Q: The target is a matrix protein from Burkholderiaceae, possibly a single domain of it, and the binder is a 91-residue minibinder. How does the starting design sit?
Target sequence: MEPLTVASKAIGPVKAAITYFWRKWFPPRLGYRMAPSNILEIIGPYVHEPKVIEVLGQPHERHNQSAAYRFANALLQVNYDGDFVESVALVSLRLTWPNRFQIFPFRFKLGSSRFSDTCEIDENGDLDLRVNFSTKFFCLWNTQYFGHPGRYLYYSFALLEAATYPLVRMPKAAYEAAERLHIERGAKLRTVDSKFNAVMVSTKEDELFAFDFTMFN
Starting design: MDREYEYAAQNIFLFIRLARRAGRRGDPELREEYERWVLRHIRDFYAYMRRSGRRTERSDEIYAEIIEAFDRAGLDELRAIFQELYARLRR

Predicted starting complex, target first:
Amino acid sequence: MEPLTVASKAIGPVKAAITYFWRKWFPPRLGYRMAPSNILEIIGPYVHEPKVIEVLGQPHERHNQSAAYRFANALLQVNYDGDFVESVALVSLRLTWPNRFQIFPFRFKLGSSRFSDTCEIDENGDLDLRVNFSTKFFCLWNTQYFGHPGRYLYYSFALLEAATYPLVRMPKAAYEAAERLHIERGAKLRTVDSKFNAVMVSTKEDELFAFDFTMFN
Amino acid sequence: MDREYEYAAQNIFLFIRLARRAGRRGDPELREEYERWVLRHIRDFYAYMRRSGRRTERSDEIYAEIIEAFDRAGLDELRAIFQELYARLRR
Repeated sequence: MEPLTVASKAIGPVKAAITYFWRKWFPPRLGYRMAPSNILEIIGPYVHEPKVIEVLGQPHERHNQSAAYRFANALLQVNYDGDFVESVALVSLRLTWPNRFQIFPFRFKLGSSRFSDTCEIDENGDLDLRVNFSTKFFCLWNTQYFGHPGRYLYYSFALLEAATYPLVRMPKAAYEAAERLHIERGAKLRTVDSKFNAVMVSTKEDELFAFDFTMFN
Repeated sequence: MDREYEYAAQNIFLFIRLARRAGRRGDPELREEYERWVLRHIRDFYAYMRRSGRRTERSDEIYAEIIEAFDRAGLDELRAIFQELYARLRR
């Protein structure tokens, strides 16, 4: 079956048979495994690199202090400071499935929860989000502290649109505002509410949300 | 960073809001889970304040805002715990 756009009742039985055949002889994700829904409870800041390799194996790509792990349902970037994880960024590739990533302890769901769940909105329904961008991506994020004395954690929830992985679309208002105001990277942009598809967990509050999609080619 | 108790306060406000939302949705188990996080952050707030030494005008303002949030949410037991711990701090 070559046509990907064919949708008819006559296609249903054929599609079912092809799906069965592919699952039987070609495991799902063509060699990529599924990331467990609790992956950020296993791999996160303060974890030692040998432990990450023990749990996840060798990275698919390594570039400077960053390691990329490609999953069928997610892209995971592990950033090290020496031998220890400084931050981990997770981008969901499955936004419409019932098994979205749920981020403990907030129970926010990537692809479903909104920035208004993480911070207050004004009388117009707008909120302040930090912005990062390049020719290949646009990112809005908000950072929420969740830690305890002696063990700081910062959760950055992000709407991340990338040319290479076009999973979500940024609100037009965000593009227009950033362009009109000539916003610097990392600055706050007052914009409309939206859902988020990504999260970074870090030991550092002030890091730009940075994700190197080139490591996942 | 200089005022780490403000981070704990952010979480107190967040989990109060989430607990109220869970209550409106008729999910008492989730509301209770969020209330446990409120309590944890009340304790963290106290721990941070003890390390910084004493109450300030800024911390008193945040205290008052948290009390109002508890009152709006009807979380009387948690408010009482927070008030008791704050009262133990030096002026």

A: Everything discussed here, poses and rankings alike, is computed by a model; no binding has been measured. Two binder helices lie on the target. In the middle, the binder's Leu14, Phe15 and Trp37 cover the target's Phe106 and Phe146. At one end, Glu4 and Tyr7 reach the target's Tyr145, Tyr152 and Glu205, while Asp44 and Tyr48 lie over His148 and Pro149. Charge pairs add to this: the binder's Arg21 with the target's Asp117, and its Glu33 with Arg107. This design is the first reference.

Q: What happens with p.Glu4Gln + p.Ala8Lys + p.Tyr34Leu?

A: In the reference, Glu4 hydrogen-bonds to the target's Tyr152 and rests against it, Ala8 only grazes Tyr145, and Tyr34 hydrogen-bonds to the backbone of Phe106. The triple mutant underperforms the reference in silico, so the reference stays. Gln4 loses its hold on Tyr152, Lys8 merely brushes that tyrosine, and Leu34 has only a slight touch on Pro105. Leucine cannot make a side-chain hydrogen bond, which may contribute, but the three mutations are not separated.

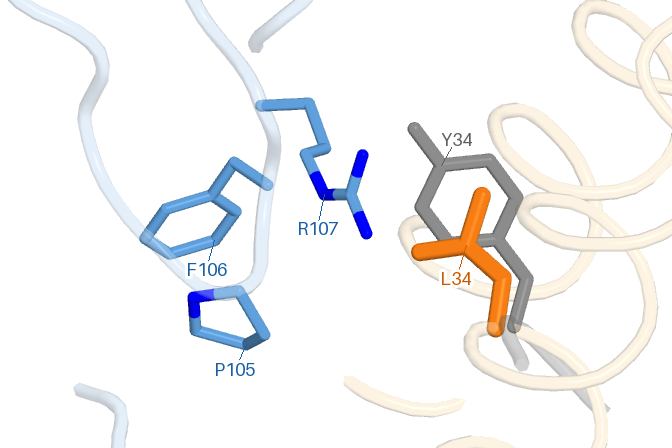
Close-up of p.Tyr34Leu beside the target's Pro105, Phe106 and Arg107, with the old side chain gray, the new one orange and target residues blue. Dashes in these pictures mark polar contacts in a single prediction; some don't hold up in repeat predictions, and the text doesn't count them.

Q: And p.Tyr7Lys + p.Phe15Met on the same reference?

A: Tyr7 packs against the target's Tyr145 and Glu205 and hydrogen-bonds to Glu205; Phe15 packs on Phe106 and Phe146. This pair comes out behind in the prediction and is not kept. Lys7 retains only Tyr145, and Met15 still covers both phenylalanines. Nearby, Glu4 lets go of Tyr152. The lost contacts at this end fit the result, though they don't show which mutation matters.

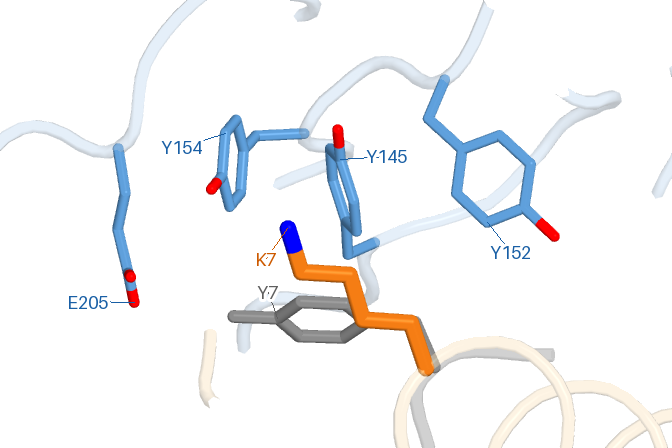
Close-up of p.Tyr7Lys near the target's Tyr145, Tyr152, Tyr154 and Glu205.

Q: What about a single mutation in the middle of helix 1, p.Leu14Arg?

A: Leu14 packs against the target's Phe106 and Gln144. With arginine there, the design falls far behind in the prediction, and the reference is unchanged. The model no longer places the binder with confidence, so there are no new contacts to read. A likely reason is that a charged side chain is costly to bury against a phenylalanine.

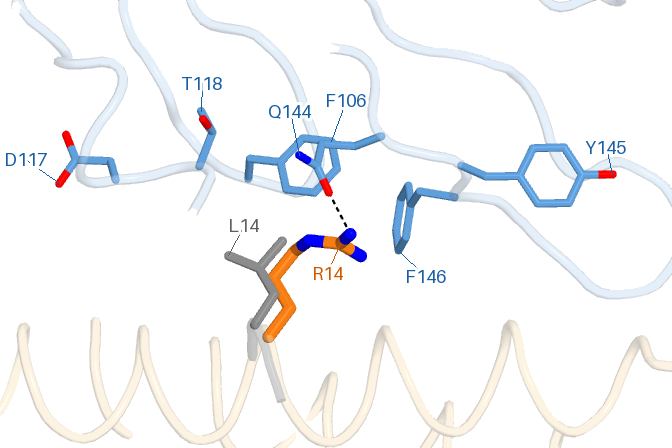
Close-up of p.Leu14Arg with the target's Phe106, Asp117, Thr118, Gln144, Tyr145 and Phe146.

Q: Next, p.Asn11Gln + p.Arg17Tyr + p.Tyr34Phe?

A: Asn11 hydrogen-bonds to the target's Gln144 and to the backbone of Tyr145, and packs on Tyr145. Arg17 lies loosely along Asp117 to Glu120, and Tyr34 hydrogen-bonds to the backbone of Phe106. The triple mutant underperforms by a wide margin in silico, and the reference holds. Its placement is too uncertain to interpret. Polar contacts are at stake at all three positions, but nothing here tells them apart.

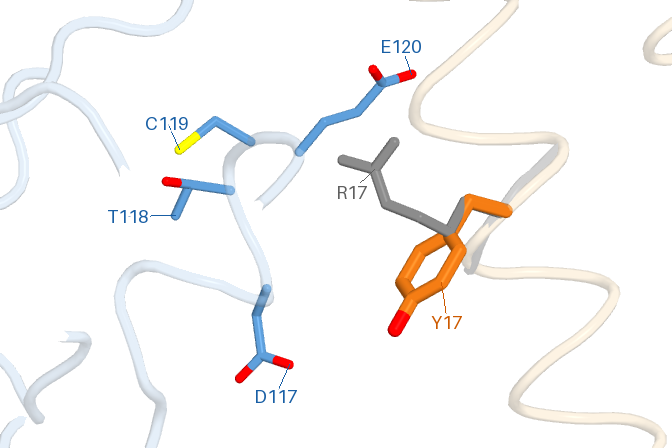
Close-up of p.Arg17Tyr, laid onto the earlier design's pose, near the target's Asp117, Thr118, Cys119 and Glu120.

Q: How does p.Tyr48Glu do?

A: Tyr48 hydrogen-bonds to the target's Tyr145 and packs on Pro149 and Tyr152. The mutant roughly matches the reference, which is therefore kept. Glu48 still lies against Pro149 but gives up both tyrosines. This edge of the interface seems to tolerate the loss of an aromatic ring.

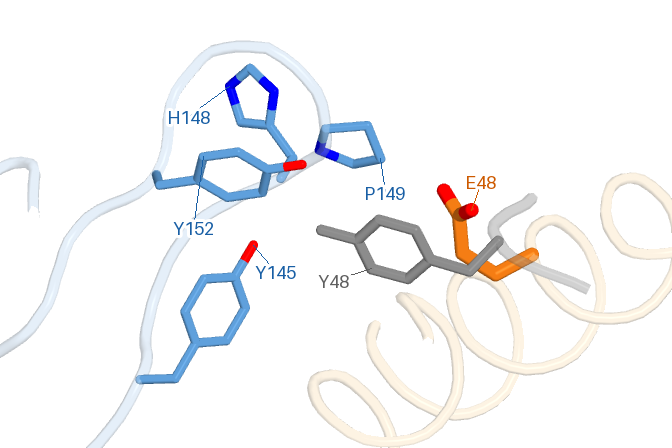
Close-up of p.Tyr48Glu with the target's Tyr145, His148, Pro149 and Tyr152.

Q: One turn earlier on helix 2, what does p.Asp44Trp do?

A: Asp44 sits on the target's His148 and Pro149. The tryptophan design outperforms the reference in silico and becomes the new reference. Trp44 covers the same two residues, even as Tyr48 loses its contacts with Tyr145 and Tyr152. A broad aromatic ring probably suits histidine and proline better than a small acid does.

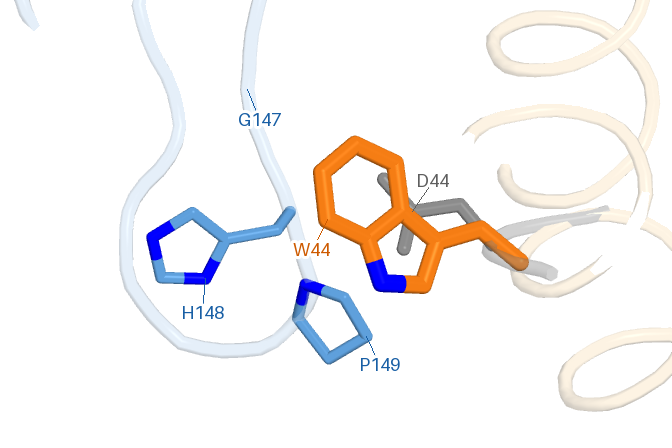
Close-up of p.Asp44Trp beside the target's Gly147, His148 and Pro149.

Q: On that new reference, what about p.Arg17Asp + p.Tyr34Leu?

A: Arg17 now forms a salt bridge with the target's Glu120, hydrogen-bonds to the backbone of Thr118 and packs on Cys119; Tyr34 keeps its hydrogen bond to the backbone of Phe106. The double mutant lands far behind in the prediction, leaving the reference in place. No dependable pose remains. Asp17 would put a negative charge near Asp117 and Glu120, a plausible source of repulsion, although Leu34 may share the blame.

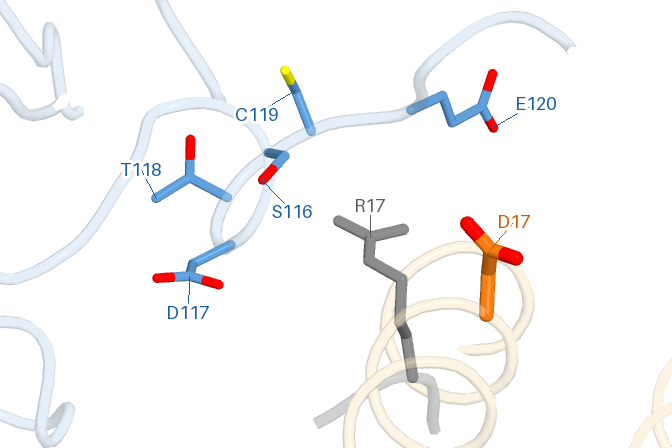
Close-up of p.Arg17Asp with the target's Ser116, Asp117, Thr118, Cys119 and Glu120.

Q: And p.Tyr7Lys again, this time as p.Tyr7Lys + p.His41Phe?

A: Tyr7 packs on the target's Tyr145, Tyr154 and Glu205 and hydrogen-bonds to Glu205, while His41 packs on Phe146. This design comes out ahead in the prediction and is the new reference. Lys7 stays on Tyr145 and hydrogen-bonds to Tyr154; Phe41 remains on Phe146. Replacing histidine with a nonpolar ring plausibly suits that phenylalanine, but the two mutations arrive together. Lysine at position 7 is at least compatible with a better design.

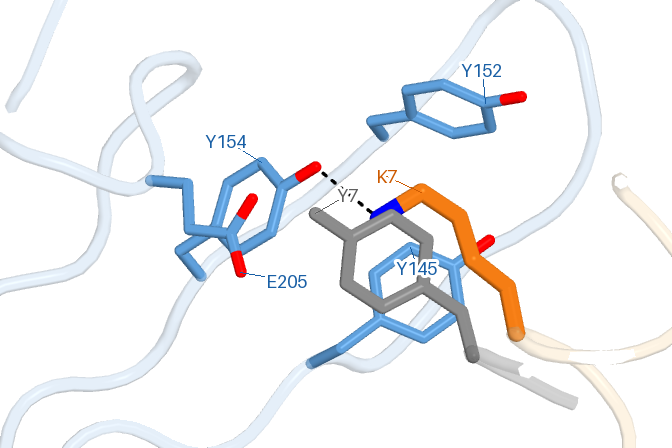
Close-up of p.Tyr7Lys near the target's Tyr145, Tyr152, Tyr154 and Glu205.

Q: Now p.Lys7His + p.Arg17Lys + p.Tyr48Thr?

A: Lys7 holds Tyr145 and Tyr154, Arg17 pairs with Glu120 and bonds to the backbone of Thr118, and Tyr48 packs on Pro149. The triple mutant underperforms in silico, so it is dropped. His7 still packs on both tyrosines, Lys17 turns to the backbone of Ser116 and Cys119, and Thr48 touches nothing lasting. The small threonine may leave Pro149 less covered, but the loss can't be assigned to one position.

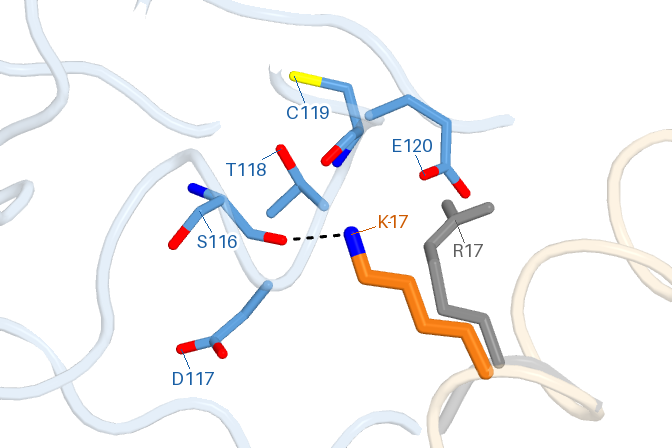
Close-up of p.Arg17Lys with the target's Ser116, Asp117, Thr118, Cys119 and Glu120.

Q: What about p.Leu14Ser + p.Phe15Tyr + p.Tyr34Leu?

A: Leu14 packs on the target's Phe106 and Gln144, Phe15 on Pro105, Phe106 and Phe146, and Tyr34 bonds to the backbone of Phe106. By a large margin, this design comes out behind in the prediction, and the reference stands. The pose is lost. Serine is small and polar where leucine was filling a greasy spot, which likely hurts, though all three mutations touch the same central patch.

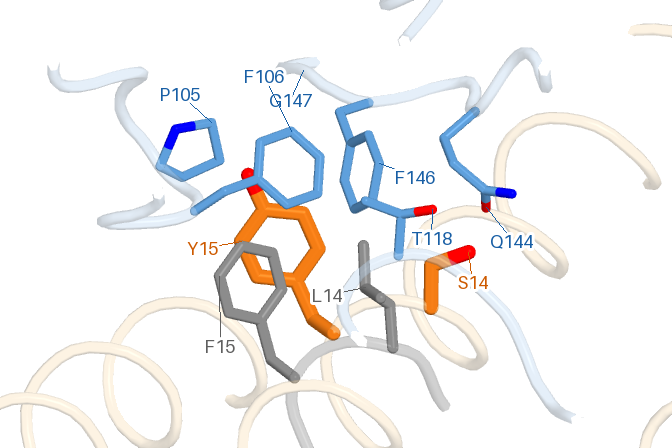
Close-up of p.Leu14Ser and p.Phe15Tyr with the target's Pro105, Phe106, Thr118, Gln144, Phe146 and Gly147.

Q: And p.Leu14Trp + p.Arg17Ile + p.Trp37Phe?

A: Besides Leu14 and Arg17, with the contacts already described, this alters Trp37, which packs on the target's Phe104, Pro105 and Phe146. The design underperforms the reference in silico and isn't carried forward. Trp14 shifts to Thr118, Cys119 and Gln144, leaving Phe106; Ile17 only skims Glu120; Phe37 keeps all of Trp37's contacts. Isoleucine cannot replace arginine's salt bridge, one possible cause among three mutations.

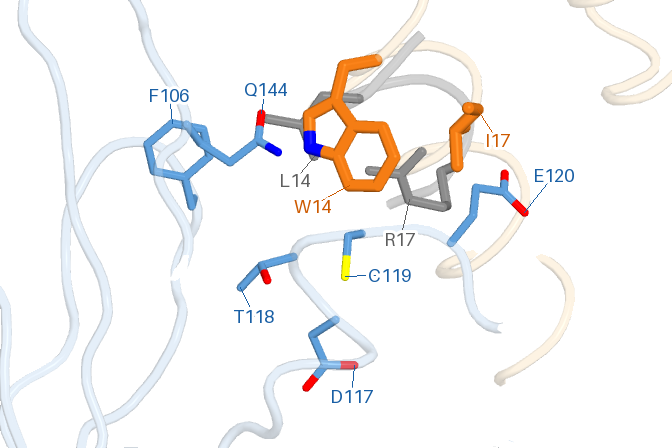
Close-up of p.Leu14Trp and p.Arg17Ile with the target's Phe106, Asp117, Thr118, Cys119, Glu120 and Gln144.

Q: How about p.Lys7Phe + p.Glu32Ala + p.Trp44Asp?

A: Lys7 contacts Tyr145 and Tyr154, Glu32 has no lasting target contact, and Trp44 packs on His148. In the prediction this one comes out behind, and the reference remains. Phe7 gathers Tyr145, Tyr152 and Tyr154, yet Asp44 touches nothing steadily. Losing the tryptophan's aromatic surface is the likelier cause, since that mutation's reverse helped on its own.

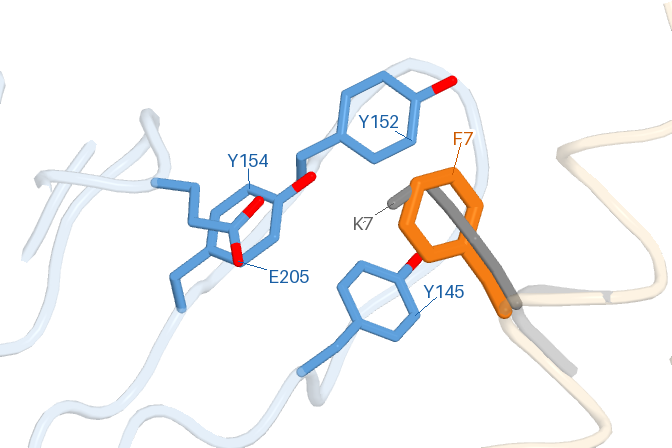
Close-up of p.Lys7Phe among the target's Tyr145, Tyr152, Tyr154 and Glu205.

Q: What does p.Gln10Arg do alone?

A: Gln10 only skirts the target's Tyr145. The mutant is level with the reference, which is retained. Arg10 does gain a salt bridge with Glu205, as opposite charges would allow, but the predicted ranking hardly registers it.

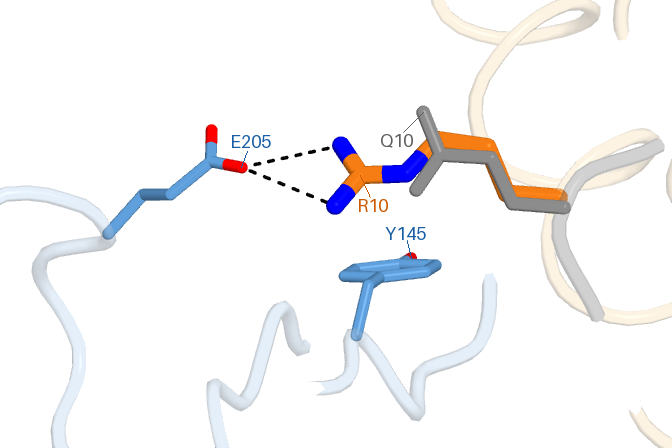
Close-up of p.Gln10Arg with the target's Tyr145 and Glu205.

Q: And p.Leu14Glu + p.Glu33Arg?

A: Leu14 packs on Phe106 and Gln144, and Glu33 forms a salt bridge with the target's Arg107. The pair trails the reference badly in silico and is set aside. The model finds no trustworthy pose. Glutamate puts charge into a greasy spot and Arg33 would face another arginine; either could hurt, and the design doesn't separate them.

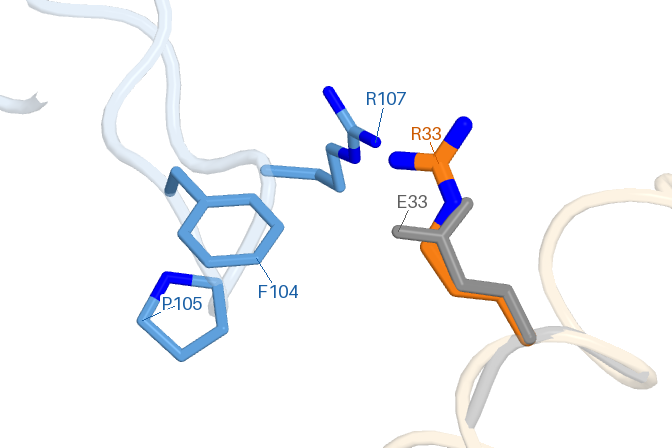
Close-up of p.Glu33Arg, laid onto the earlier design's pose, near the target's Phe104, Pro105 and Arg107.

Q: Then p.Glu4Thr + p.Arg17Lys + p.Leu30Tyr?

A: Glu4 now barely meets Tyr152, Arg17 holds Glu120 and the backbone of Thr118, and Leu30 packs on Arg107. The result is a near tie, so the reference doesn't change. Thr4 is as loosely placed as Glu4 was, Lys17 bonds to the backbone of Ser116, and Tyr30 keeps Arg107 while adding a hydrogen bond to Gln102. Gains and losses may simply offset each other.

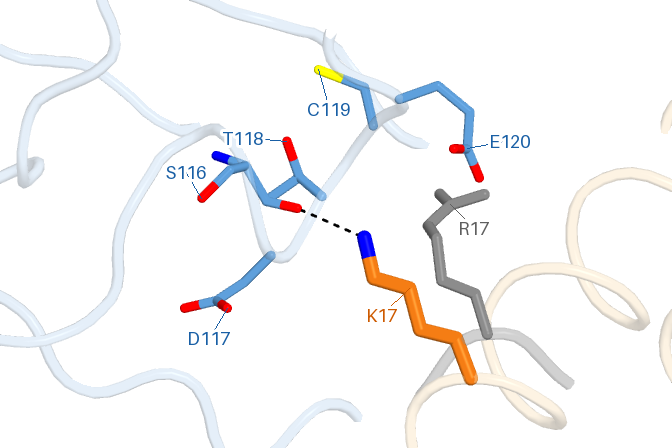
Close-up of p.Arg17Lys with the target's Ser116, Asp117, Thr118, Cys119 and Glu120.

Q: What about p.Arg17Tyr + p.Glu33Arg?

A: These replace two salt bridges, Arg17 with Glu120 and Glu33 with Arg107. The double mutant comes out far behind in the prediction, and the reference is kept. Here the pose survives: Tyr17 packs on Cys119 and Glu120 and bonds to the backbone of Ser116 and Cys119, while Arg33 sits close to Arg107. That like-charge clash is the likelier problem, given how well Tyr17 is accommodated.

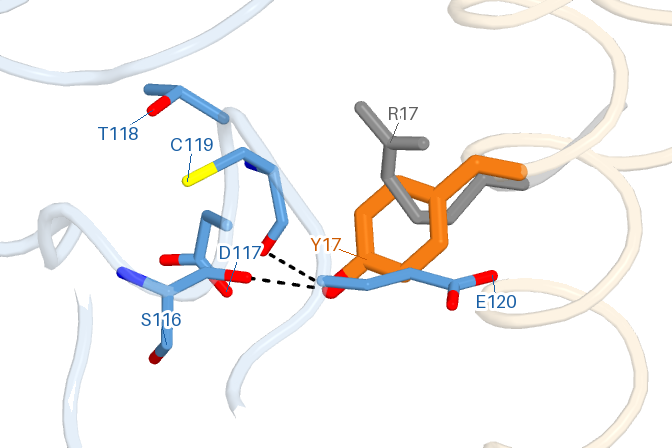
Close-up of p.Arg17Tyr with the target's Ser116, Asp117, Thr118, Cys119 and Glu120.

Q: And p.Gln10Arg + p.Leu14Trp + p.Arg17Phe?

A: Gln10 makes only slight contact with Tyr145, Leu14 packs on Phe106 and Gln144, and Arg17 pairs with Glu120. Together the new residues outperform the reference in silico, and this design replaces it. Arg10 forms a salt bridge with Glu205. Trp14 spreads over Phe106, Gln144, Tyr145, Phe146 and Phe157 and bonds to the backbone of Thr118. Phe17 packs along Asp117 to Glu120. The larger aromatic surface probably helps, with no single mutation isolated.

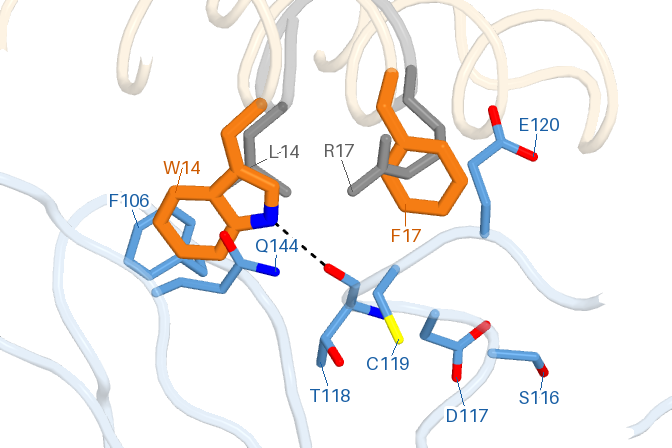
Close-up of p.Leu14Trp and p.Arg17Phe with the target's Phe106, Ser116, Asp117, Thr118, Cys119, Glu120 and Gln144.

Q: On top of that, p.Asp2Glu + p.Phe13Ile + p.Tyr34Phe?

A: Asp2 and Phe13 have no steady target contact, and Tyr34 now packs on Phe106 without its earlier hydrogen bond. The triple mutant comes out ahead in the prediction and becomes the reference. Phe34 still packs on Phe106, Ile13 stays off the target, and Glu2 lies near the like-charged Glu205. Several neighboring contacts disappear, so the contacts don't explain the gain.

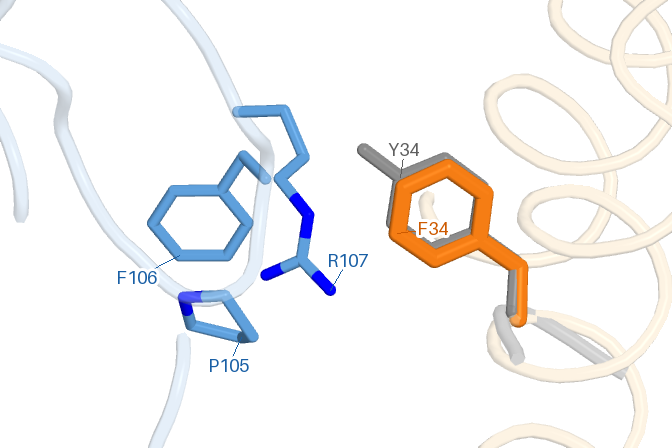
Close-up of p.Tyr34Phe with the target's Pro105, Phe106 and Arg107.

Q: Which design is best overall?

A: That last one, with nine positions changed from the start. It outperforms the starting design by a wide margin in silico, with a confidently predicted interface.
Final design: MEREYEKAARNIIWFIFLARRAGRRGDPELREEFERWVLRFIRWFYAYMRRSGRRTERSDEIYAEIIEAFDRAGLDELRAIFQELYARLRR

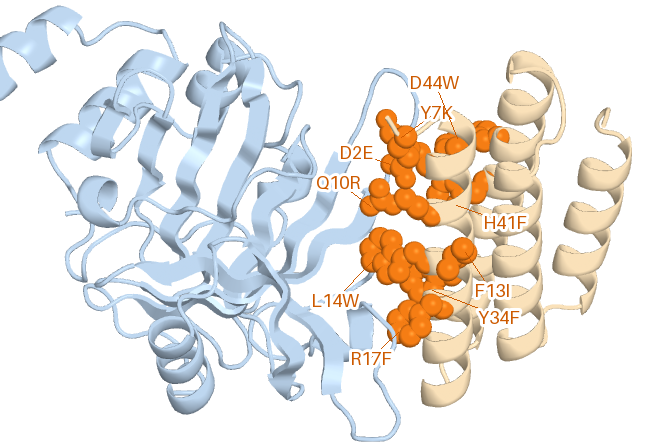
The whole final complex, with the target pale blue, the binder pale orange and side chains that differ from the start shown as orange spheres.

Q: So what does this target want from a binder?

A: The predictions favor a broad nonpolar and aromatic face against the target's Phe106 and Phe146. Position 14 is central: leucine works, tryptophan appears in a better design, and every design with arginine, glutamate or serine there falls far behind, arginine even alone. Phe15, Trp37 and an aromatic at 41 complete that face. Position 34 suits an aromatic; leucine appears only in designs that lose ground, always with other mutations.

At position 44, the predictions favor tryptophan over His148 and Pro149, the clearest single gain. Position 48 is more forgiving, since glutamate there changes little.

Charge should complement the target: keep Glu33 opposite Arg107, and Arg21 opposite Asp117. Arginine at 33 occurs only in designs that do far worse, though never alone. Arg10 can pair with Glu205, but adds little by itself. Position 17 depends on its surroundings: arginine and phenylalanine both occur in good designs, lysine gives mixed results, and aspartate, beside acidic residues, is best avoided. Position 7 accepts lysine, but its effect is never isolated.